# Reading substitutions in a minibinder against a polyketide cyclase

The binder covers a surface of the Ilumatobacter polyketide cyclase where a helical face, bearing valines and alanines, meets nearby strands and loops. The loops offer a phenylalanine, prolines, aspartates and backbone groups available for hydrogen bonding.

Target sequence: MASHTFTVRSNLAPARAFARLIDLECVPQWDAGVRGSKRIDPGDGHVGARYEVTVTGFDGQPTTVVYEVTDVDEPKRFVMVGQNEVFRAADTLAFEPVESGCELTYHGTLDFVGDDPPLTAEQLDAVFPKVAGVAEAGLTEFLNRPD

The binder is a 94-residue miniprotein that lays its first helix across this surface.

Starting binder sequence: NSEEDRGMTVGEKPKLRSQFVTLYIMVLFFLNLMIKKVRKRKDLSEEEKEEVIAKLEKKAKALKDSFEGKDSQKEYRELKKAYEKYKRELEALA

Predicted structure:
């Protein structure tokens, strides 16, 4: 299992930052590594919301991952869990109030599923912070947009 | 890195960085696939397999060491050349 944690400072109050991020259809707007995201469950709430997310696979072809929002403590925190036949990801987003906004803490994990992983554990540990860095840069821009 | 920002908007830097990371992961994946194919070769002795696999593992290590903490246009072009080379080599092993 690889893991990485980063923080992002935003001028948005915790509730505003939470509201901007909890609808995972917005992920392509801030994660340059994500090609698309579409909600696929019939519900209208947060917990149990499921999204078909499209990323670039290890072979360069489009690959889907189904993400579910599994835990919500609005506006403080939510968890999303993504899985396909290759990997399982779990991401925790926590929003703390600070003097003129919030501080987002993003904790991500990734495990390979099955006995034939596309990368070694050492390789995954080396690349995962780079993948997380792309998300960090995008979230920093997204949570600090002028409007 | 002196090549950063040249002719690019702020929004384009995250996309280039994402493409760099993706390409690096894909090269590692192709090297790992080549290793797996060599292990299954019936026309190679175990000693020959170990020699080829060691060379491929060394290439993967060198890529990691070469691209650690780098994301310039120059490194991206070099990585893309390695990707095309290893993709072609993988196809030849089929």
């Amino acid at each position: 299992m690889a893991s990485h944690t980063f923080t992002v400072r935003s001028n948005l109050a915790p509730a505003r930052a939470f509201a901007r991020l909890i609808d995972l259809e917005c992920v392509p707007q801030w994660d340059a590594g994500v090609r698309g995201s579409k909600r696929i469950d019939p519900g209208d709430g947060h917990v149990g919301a499921r999204y078909e997310v499209t990323v670039t696979g290890f072979d360069g072809q489009p690959t889907t991952v189904v993400y579910e929002v599994t835990d919500v403590d609005e506006p403080k925190r939510f968890v999303m869990v993504g899985q396909n036949e290759v990997f399982r990801a779990a991401d925790t987003l926590a929003f703390e109030p600070v003097e003129s906004g919030c501080e987002l803490t993003y904790h991500g994990t990734l495990d390979f599923v099955g006995d034939d992983p596309p990368l070694t554990a050492e390789q995954l540990d080396a690349v995962f912070p780079k993948v997380a860095g792309v998300a960090e840069a995008g979230l920093t821009e997204f949570l600090n947009r002028p409007d | 890195n002196s090549e950063e920002d040249r002719g690019m908007t702020v929004g384009e830097k995250p996309k280039l960085r994402s493409q760099f990371v993706t390409l690096y992961i894909m090269v590692l994946f192709f090297l790992n696939l080549m290793i797996k194919k060599v292990r299954k070769r019936k026309d190679l002795s175990e000693e020959e397999k170990e020699e080829v696999i060691a060379k491929l593992e060394k290439k993967a290590k060198a890529l990691k060491d070469s691209f650690e903490g780098k994301d310039s246009q120059k490194e991206y072009r070099e990585l893309k050349k390695a990707y095309e080379k290893y993709k072609r080599e993988l196809e030849a092993l089929a």

All structures and outcomes here are computed predictions, not measurements. Each trial makes substitutions in the current lead, the best binder so far, and is judged against it. The starting design is the first lead. Residues belong to the binder unless marked as the target's.

## Trial 1: I25F, K36Y, A60F

Q: Ile25 rests on target Phe58 and Val127, and Ala60 grazes target Gln123. Lys36 forms a salt bridge with target Asp116 and a hydrogen bond to the target's Pro117 backbone. What binding outcome is expected?

A: Binding is predicted to be greatly impaired. The binder sits differently: Phe25 meets target Phe58 and Leu119, Tyr36 moves to target Gln29 through Ala32, and Phe60 meets target Gly60. The rearrangement obscures each substitution's role.

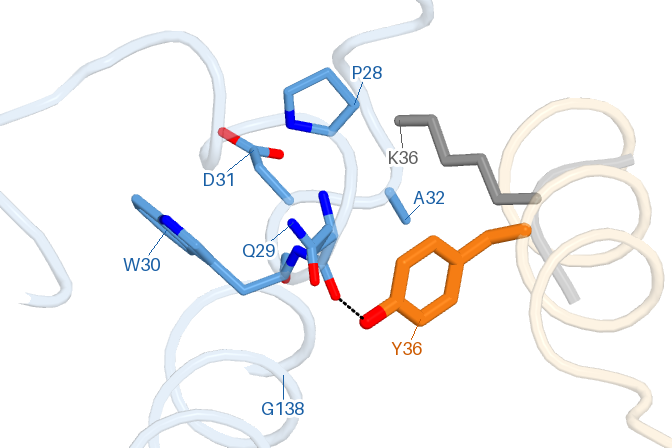
K36Y near target Gln29 to Ala32, with the old binder laid onto the new pose, the old side chain gray, the new one orange and target residues blue. The close-ups each come from a single predicted structure, whose polar contacts are dashed; the description keeps to bonds found in a majority of the models.

## Trial 2: K15L, L28I, E68W

Q: Leu28 lies against target Gln123, while Lys15 and Glu68 skim target Ala32 and Lys130, respectively. Is this variant predicted to be affinity-enhancing, affinity-reducing or neutral?

A: Neutral, by prediction, so the lead stays. Ile28 touches target Leu119 and Gln123, while Leu15 and Trp68 remain peripheral. Isoleucine probably fills much the same space as leucine.

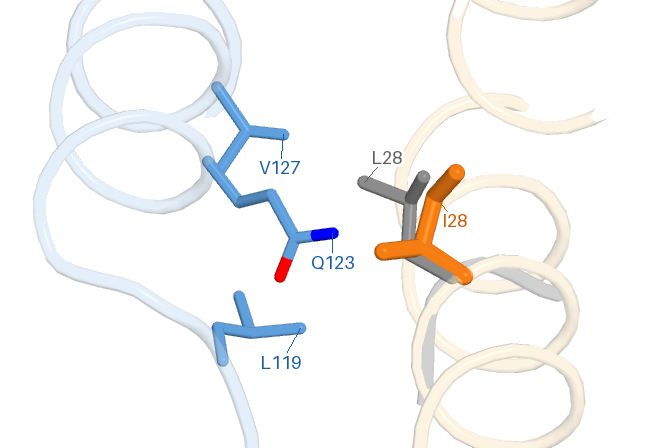
L28I beside target Leu119, Gln123 and Val127.

## Trial 3: F29W, N32V, E68A

Q: Phe29 nestles against target Phe58, Asp59 and Pro118. Asn32 hydrogen-bonds to the target's Gln123 and Pro118 backbone, and Glu68 brushes target Lys130. Is affinity expected to increase?

A: No; a large decrease is expected. The binder cannot be placed reliably, so its new contacts are unknown. Valine cannot make asparagine's side-chain hydrogen bonds, and tryptophan may be too large.

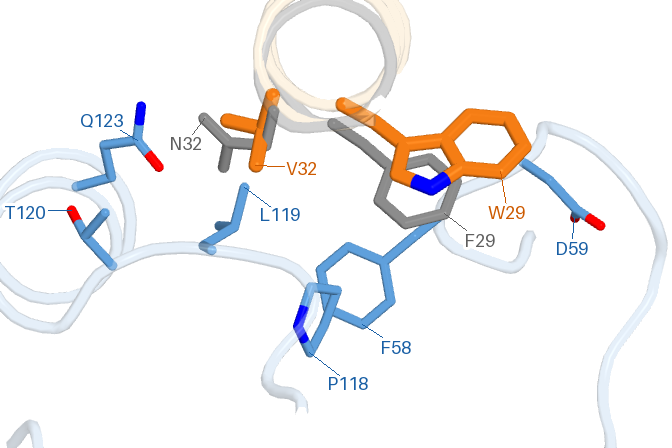
F29W and N32V, laid onto the earlier design's pose, near target Phe58, Pro118 and Gln123.

## Trial 4: P14I, K40R, A60L

Q: Pro14 lightly touches target Ala32 and Val134, Lys40 has no steady partner, and Ala60 grazes target Gln123. How is binding likely to compare?

A: Predicted binding improves, and this variant becomes the current lead. Ile14 settles on target Ala137, and Leu28 gains target Leu119. Arg40 and Leu60 only brush target Asp116 and Gln123, respectively. Replacing proline may steady the helix while adding nonpolar contact, although that substitution is not tested alone.

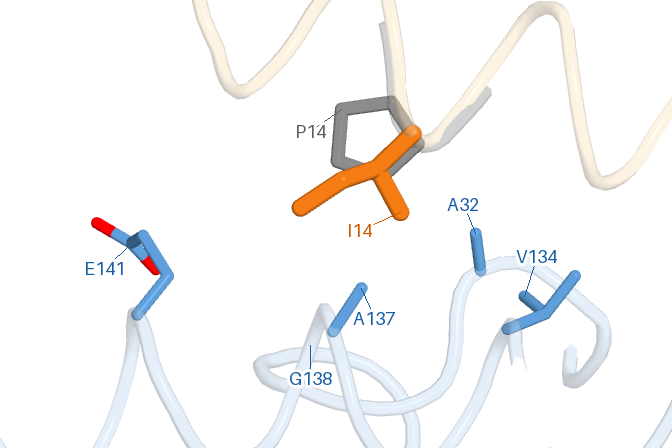
P14I beside target Ala32, Val134 and Ala137.

## Trial 5: S18A, V21T, V52I

Q: Ser18 hydrogen-bonds to the backbone of target Ala32 and Gly33 and touches target Val134. Val21 rests on target Lys130 and Val131, while Val52 makes no steady contact. Enhancing, reducing or neutral?

A: The modelled effect on affinity is neutral. Ala18 keeps target Ala32 and Val134 without the hydrogen bonds, Thr21 keeps valine's partners, and Arg17 and Phe30 lose contacts. Size may matter more than hydrogen bonding at position 18.

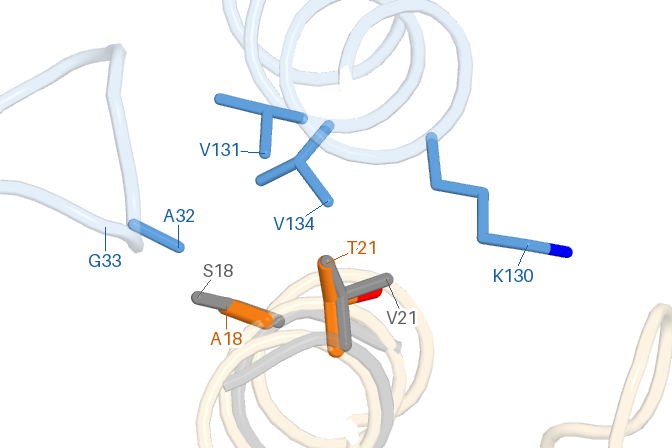
S18A and V21T near target Ala32, Gly33, Lys130 and Val131.

## Trial 6: S18L, L60N, K70D

Q: Ser18 bonds to the target's Ala32–Gly33 loop, while Leu60 and Lys70 skim target Gln123 and Lys130, respectively. Should affinity rise?

A: No; a decrease is expected. Leu18 touches the loop without hydrogen bonds, and Asn60 and Asp70 have no steady partners. Thr22 loses target Thr56, and Lys64 loses a salt bridge to target Glu122. Leucine's bulk may nudge the helix aside.

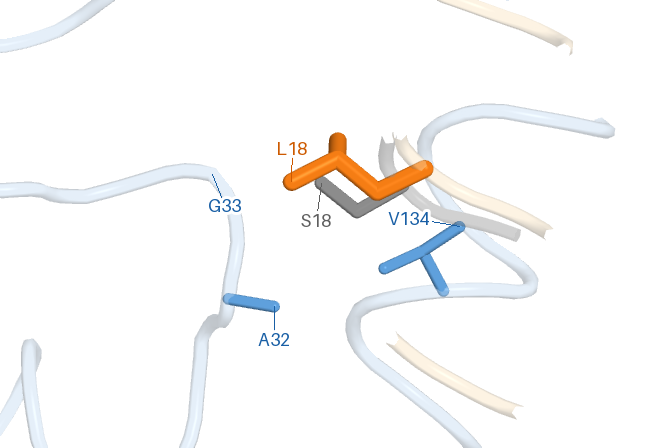
S18L beside target Ala32, Gly33 and Val134.

## Trial 7: S18Q, V21F, N32A

Q: Ser18 bonds to target Ala32 and Gly33, Val21 contacts target Lys130 and Val131, and Asn32 bonds to target Pro118 and Gln123. What is the expected outcome?

A: Computed binding is much weaker. Neither Gln18 nor the binder's new Ala32 retains those hydrogen bonds, and Phe21 trades target Val131 for Val134. Crowding at positions 18 and 21 may compound the loss of a polar anchor.

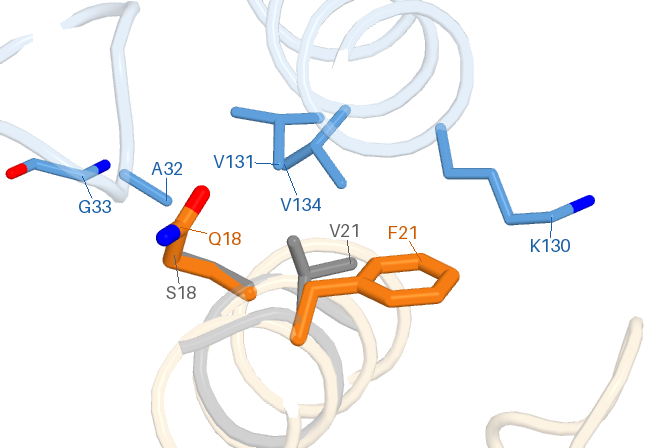
S18Q and V21F near target Ala32, Lys130, Val131 and Val134.

## Trial 8: S18L, T22D, M26R

Q: Ser18 sits against the target's Ala32–Gly33 loop, Thr22 against target Thr56, and Met26 against target Gly60. How would you classify this variant?

A: It is predicted to be affinity-reducing. Leu18 lacks serine's hydrogen bonds and Asp22 loses target Thr56, although Arg26 adds target Asp59. Both variants carrying S18L fall behind, which suggests, without proving, that leucine fits poorly.

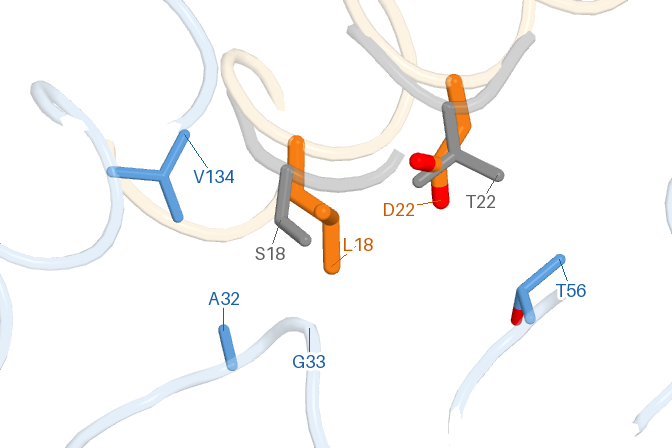
S18L and T22D near target Ala32, Gly33 and Thr56.

## Trial 9: Y24F, L28F, K36M

Q: Tyr24 touches target Val127, Leu28 touches target Leu119 and Gln123, and Lys36 bonds to target Asp116 and Pro117. Is an affinity gain expected?

A: No; a large drop is predicted. Phe24 keeps target Val127 and Phe28 also reaches it, but Met36 has no steady contact. Position 36 may need a polar side chain, or a ring may crowd position 28.

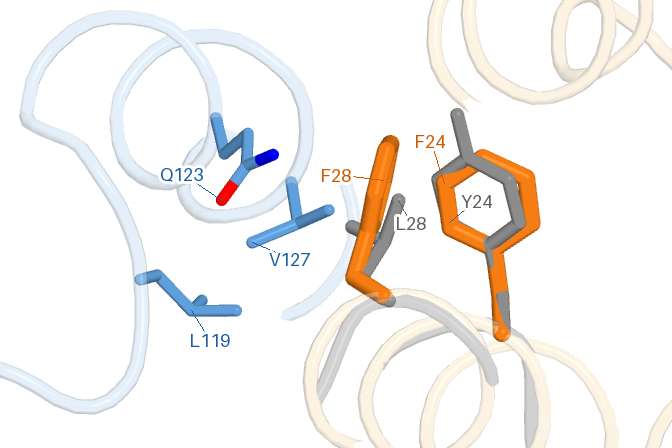
L28F and Y24F beside target Leu119, Gln123 and Val127.

## Trial 10: S18A, T22H, I25Y

Q: Ser18 bonds to target Ala32 and Gly33, Thr22 meets target Thr56, and Ile25 lies on target Phe58 and Val127. How should binding compare with the current lead's?

A: Predicted binding is comparable. Ala18 gives up its hydrogen bonds, His22 keeps target Thr56, and Tyr25 retains isoleucine's partners while bonding to the target's Thr56 backbone. Position 25 can apparently accommodate a ring, so I25F need not explain trial 1.

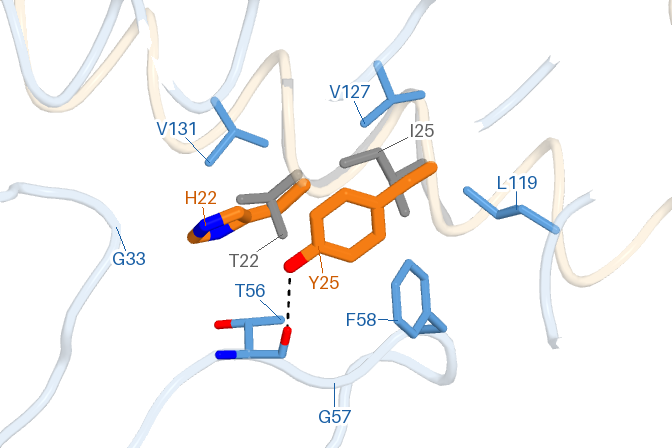
I25Y and T22H near target Thr56, Phe58 and Val127.

## Trial 11: I14L, R17A, L28R

Q: Ile14 covers target Ala137, Arg17 lies along target Gly133 and Val134, and Leu28 meets target Leu119 and Gln123. Enhancing, reducing or neutral?

A: Strongly affinity-reducing, in the prediction, with no dependable placement from which to read contacts. Plausibly, alanine removes useful surface at position 17, while Arg28 brings charge into a partly nonpolar site.

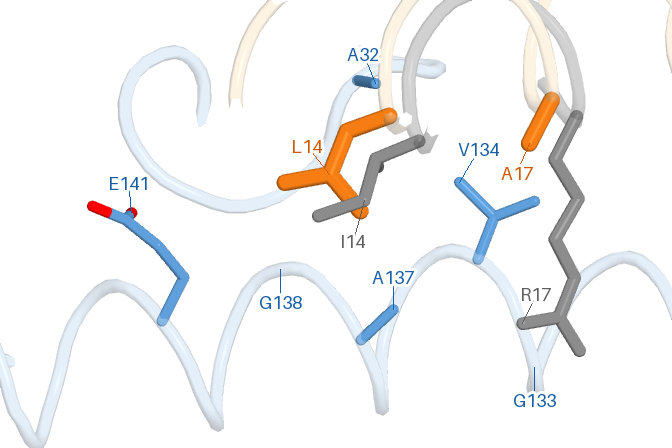
I14L and R17A with target Gly133, Val134 and Ala137.

## Trial 12: R17F, S18W, F30K

Q: Arg17 contacts target Gly133 and Val134, Ser18 bonds to target Ala32 and Gly33, and Phe30 leans on target Asp59. Should affinity increase?

A: No; a decrease is expected. Phe17 keeps arginine's partners, Trp18 touches the loop without hydrogen bonds, and Lys30 loses contact. Thr22 again leaves target Thr56, consistent with bulk at position 18 shifting the helix.

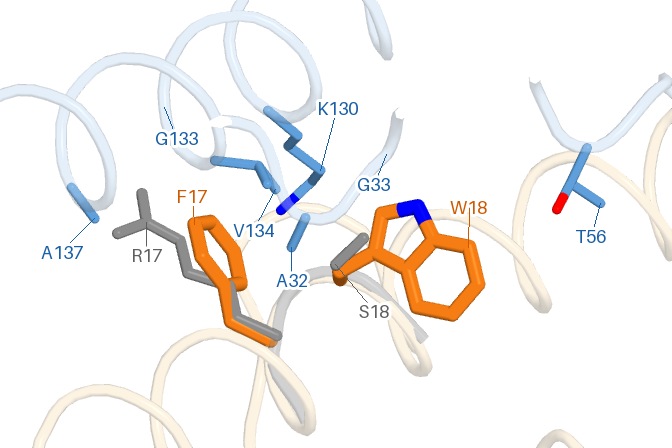
S18W and R17F near target Ala32, Gly33, Gly133 and Val134.

## Trial 13: R17Q, S18N, K36N

Q: Arg17 rests on target Gly133 and Val134, Ser18 bonds to target Ala32 and Gly33, and Lys36 bonds to target Asp116 and Pro117. What outcome do you expect?

A: Modelled binding is about the same. Gln17 keeps target Val134, Asn18 bonds to the target's Ala32 backbone, and Asn36 has no steady partner. Lysine's bonds therefore seem dispensable, and their loss alone is unlikely to explain trial 9.

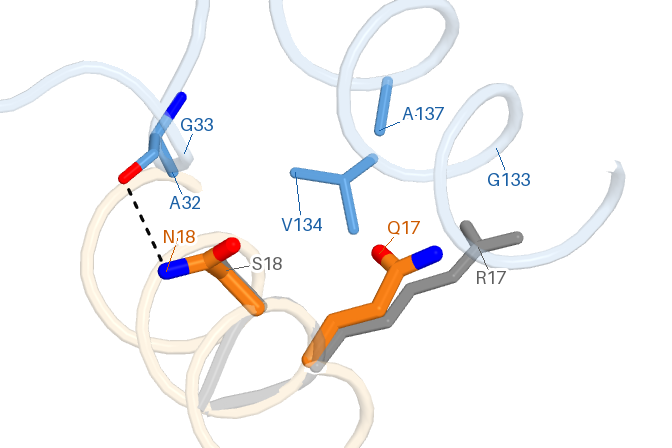
S18N and R17Q beside target Ala32, Gly133 and Val134.

## Trial 14: I14F, V21N, N32K

Q: Ile14 touches target Ala137, Val21 touches target Lys130 and Val131, and Asn32 bonds to target Pro118 and Gln123. Is the variant enhancing, reducing or neutral?

A: It is predicted to reduce affinity sharply, and no trustworthy bound arrangement emerges. Asn21 may suit its site less well than branched valine or threonine, and Lys32 probably cannot reproduce asparagine's hydrogen bonds.

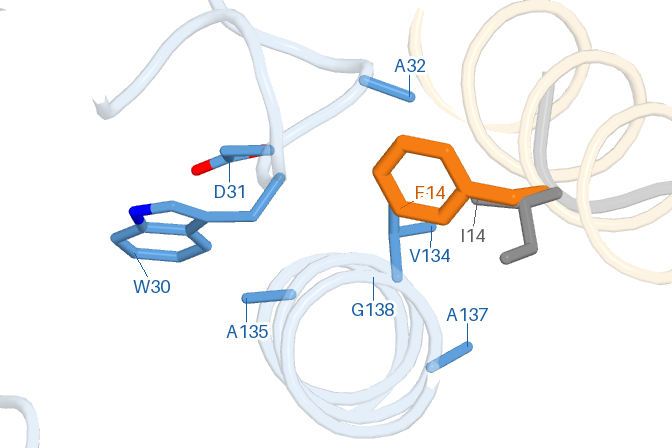
I14F, laid onto the earlier design's pose, near target Ala32, Val134 and Ala137.

## Trial 15: R17P, V52I, A62E

Q: Arg17 lies along target Gly133 and Val134, while Val52 and Ala62 have no steady target contact. Is tighter binding expected?

A: No; far weaker binding is predicted. Pro17 only grazes target Val134, Ile14 loses target Ala137, and Ser18 loses its hydrogen bonds. Proline lacks the backbone NH that helices rely on, so it probably distorts this stretch.

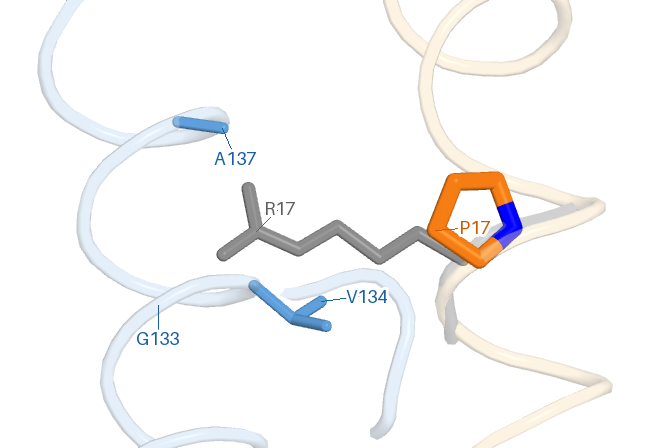
R17P beside target Gly133, Val134 and Ala137.

## Trial 16: K36R, L60A, K64L

Q: Lys36 bonds to target Asp116 and Pro117, Leu60 skims target Gln123, and Lys64 forms a salt bridge with target Glu122. How is binding likely to compare?

A: Predicted binding improves, making this the current lead. Arg36 keeps the bond to the target's Pro117 backbone, while Ala60 and Leu64 have no steady partners. Tyr24 gains target Lys130 and Met26 gains target Asp59. Yet both salt bridges and Ser18's hydrogen bonds disappear, so the contacts do not readily explain the gain.

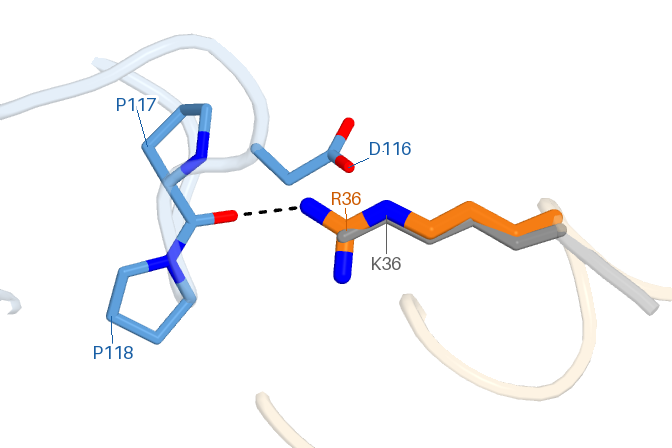
K36R near target Asp116, Pro117 and Pro118.

## Trial 17: R17H, S18N, F29Y

Q: Arg17 touches target Gly133 and Val134, Ser18 touches target Ala32 and Val134, and Phe29 meets target Phe58, Asp59 and Pro118. How would you classify this variant?

A: Affinity-reducing, by prediction. His17 loses target Gly133, Asn18 bonds to the target's Ala32 backbone, Tyr29 keeps phenylalanine's partners, and Met26 loses target Asp59. Since trial 13 tolerates S18N, the histidine or tyrosine's hydroxyl seems the likelier cause.

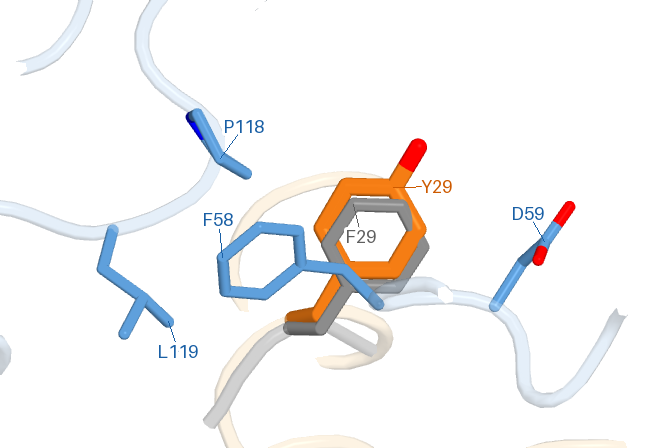
F29Y beside target Phe58, Asp59 and Pro118.

## What the target asks of a binder

The best design overall comes from trial 16. It carries P14I, K36R, K40R and K64L, with position 60 back to alanine, and is predicted to bind far better than the start.

Final binder sequence: NSEEDRGMTVGEKIKLRSQFVTLYIMVLFFLNLMIRKVRRRKDLSEEEKEEVIAKLEKKAKALLDSFEGKDSQKEYRELKKAYEKYKRELEALA

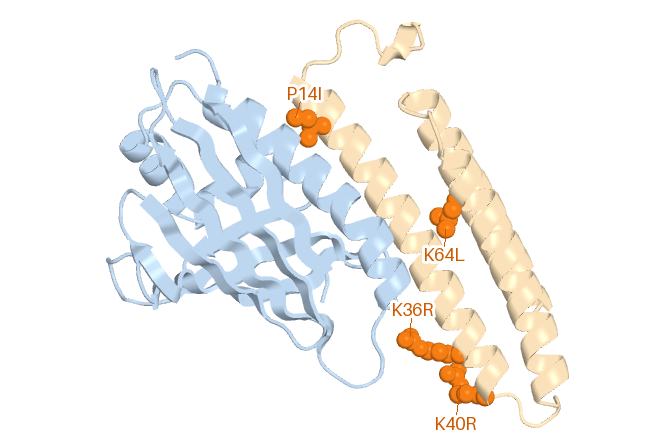
The whole final complex, with the target pale blue, the binder pale orange and side chains that differ from the start as orange spheres.

Because substitutions come in groups, each preference is an inference. The predictions favor an unbroken first helix with a largely nonpolar face. Against the target's helical surface, Val10 meets target Glu141 and Ile14 covers target Ala137. A long polar side chain at 17, a small one at 18, a compact branched one at 21 and Tyr24 continue that face.

Toward the target's Phe58 loop, the predictions favor isoleucine or tyrosine at 25, with Met26 and Phe29. Near the target's Pro117 to Gln123, they favor leucine or isoleucine at 28, a hydrogen-bonding asparagine at 32, and a polar residue at 36, arginine in the best design.

They disfavor proline at 17, bulky side chains at 18 or 21, a ring or positive charge at 28, larger rings at 29, and methionine or tyrosine at 36. Every variant that replaces Asn32 is predicted to bind far worse, whereas the salt bridges and Ser18's hydrogen bonds appear optional.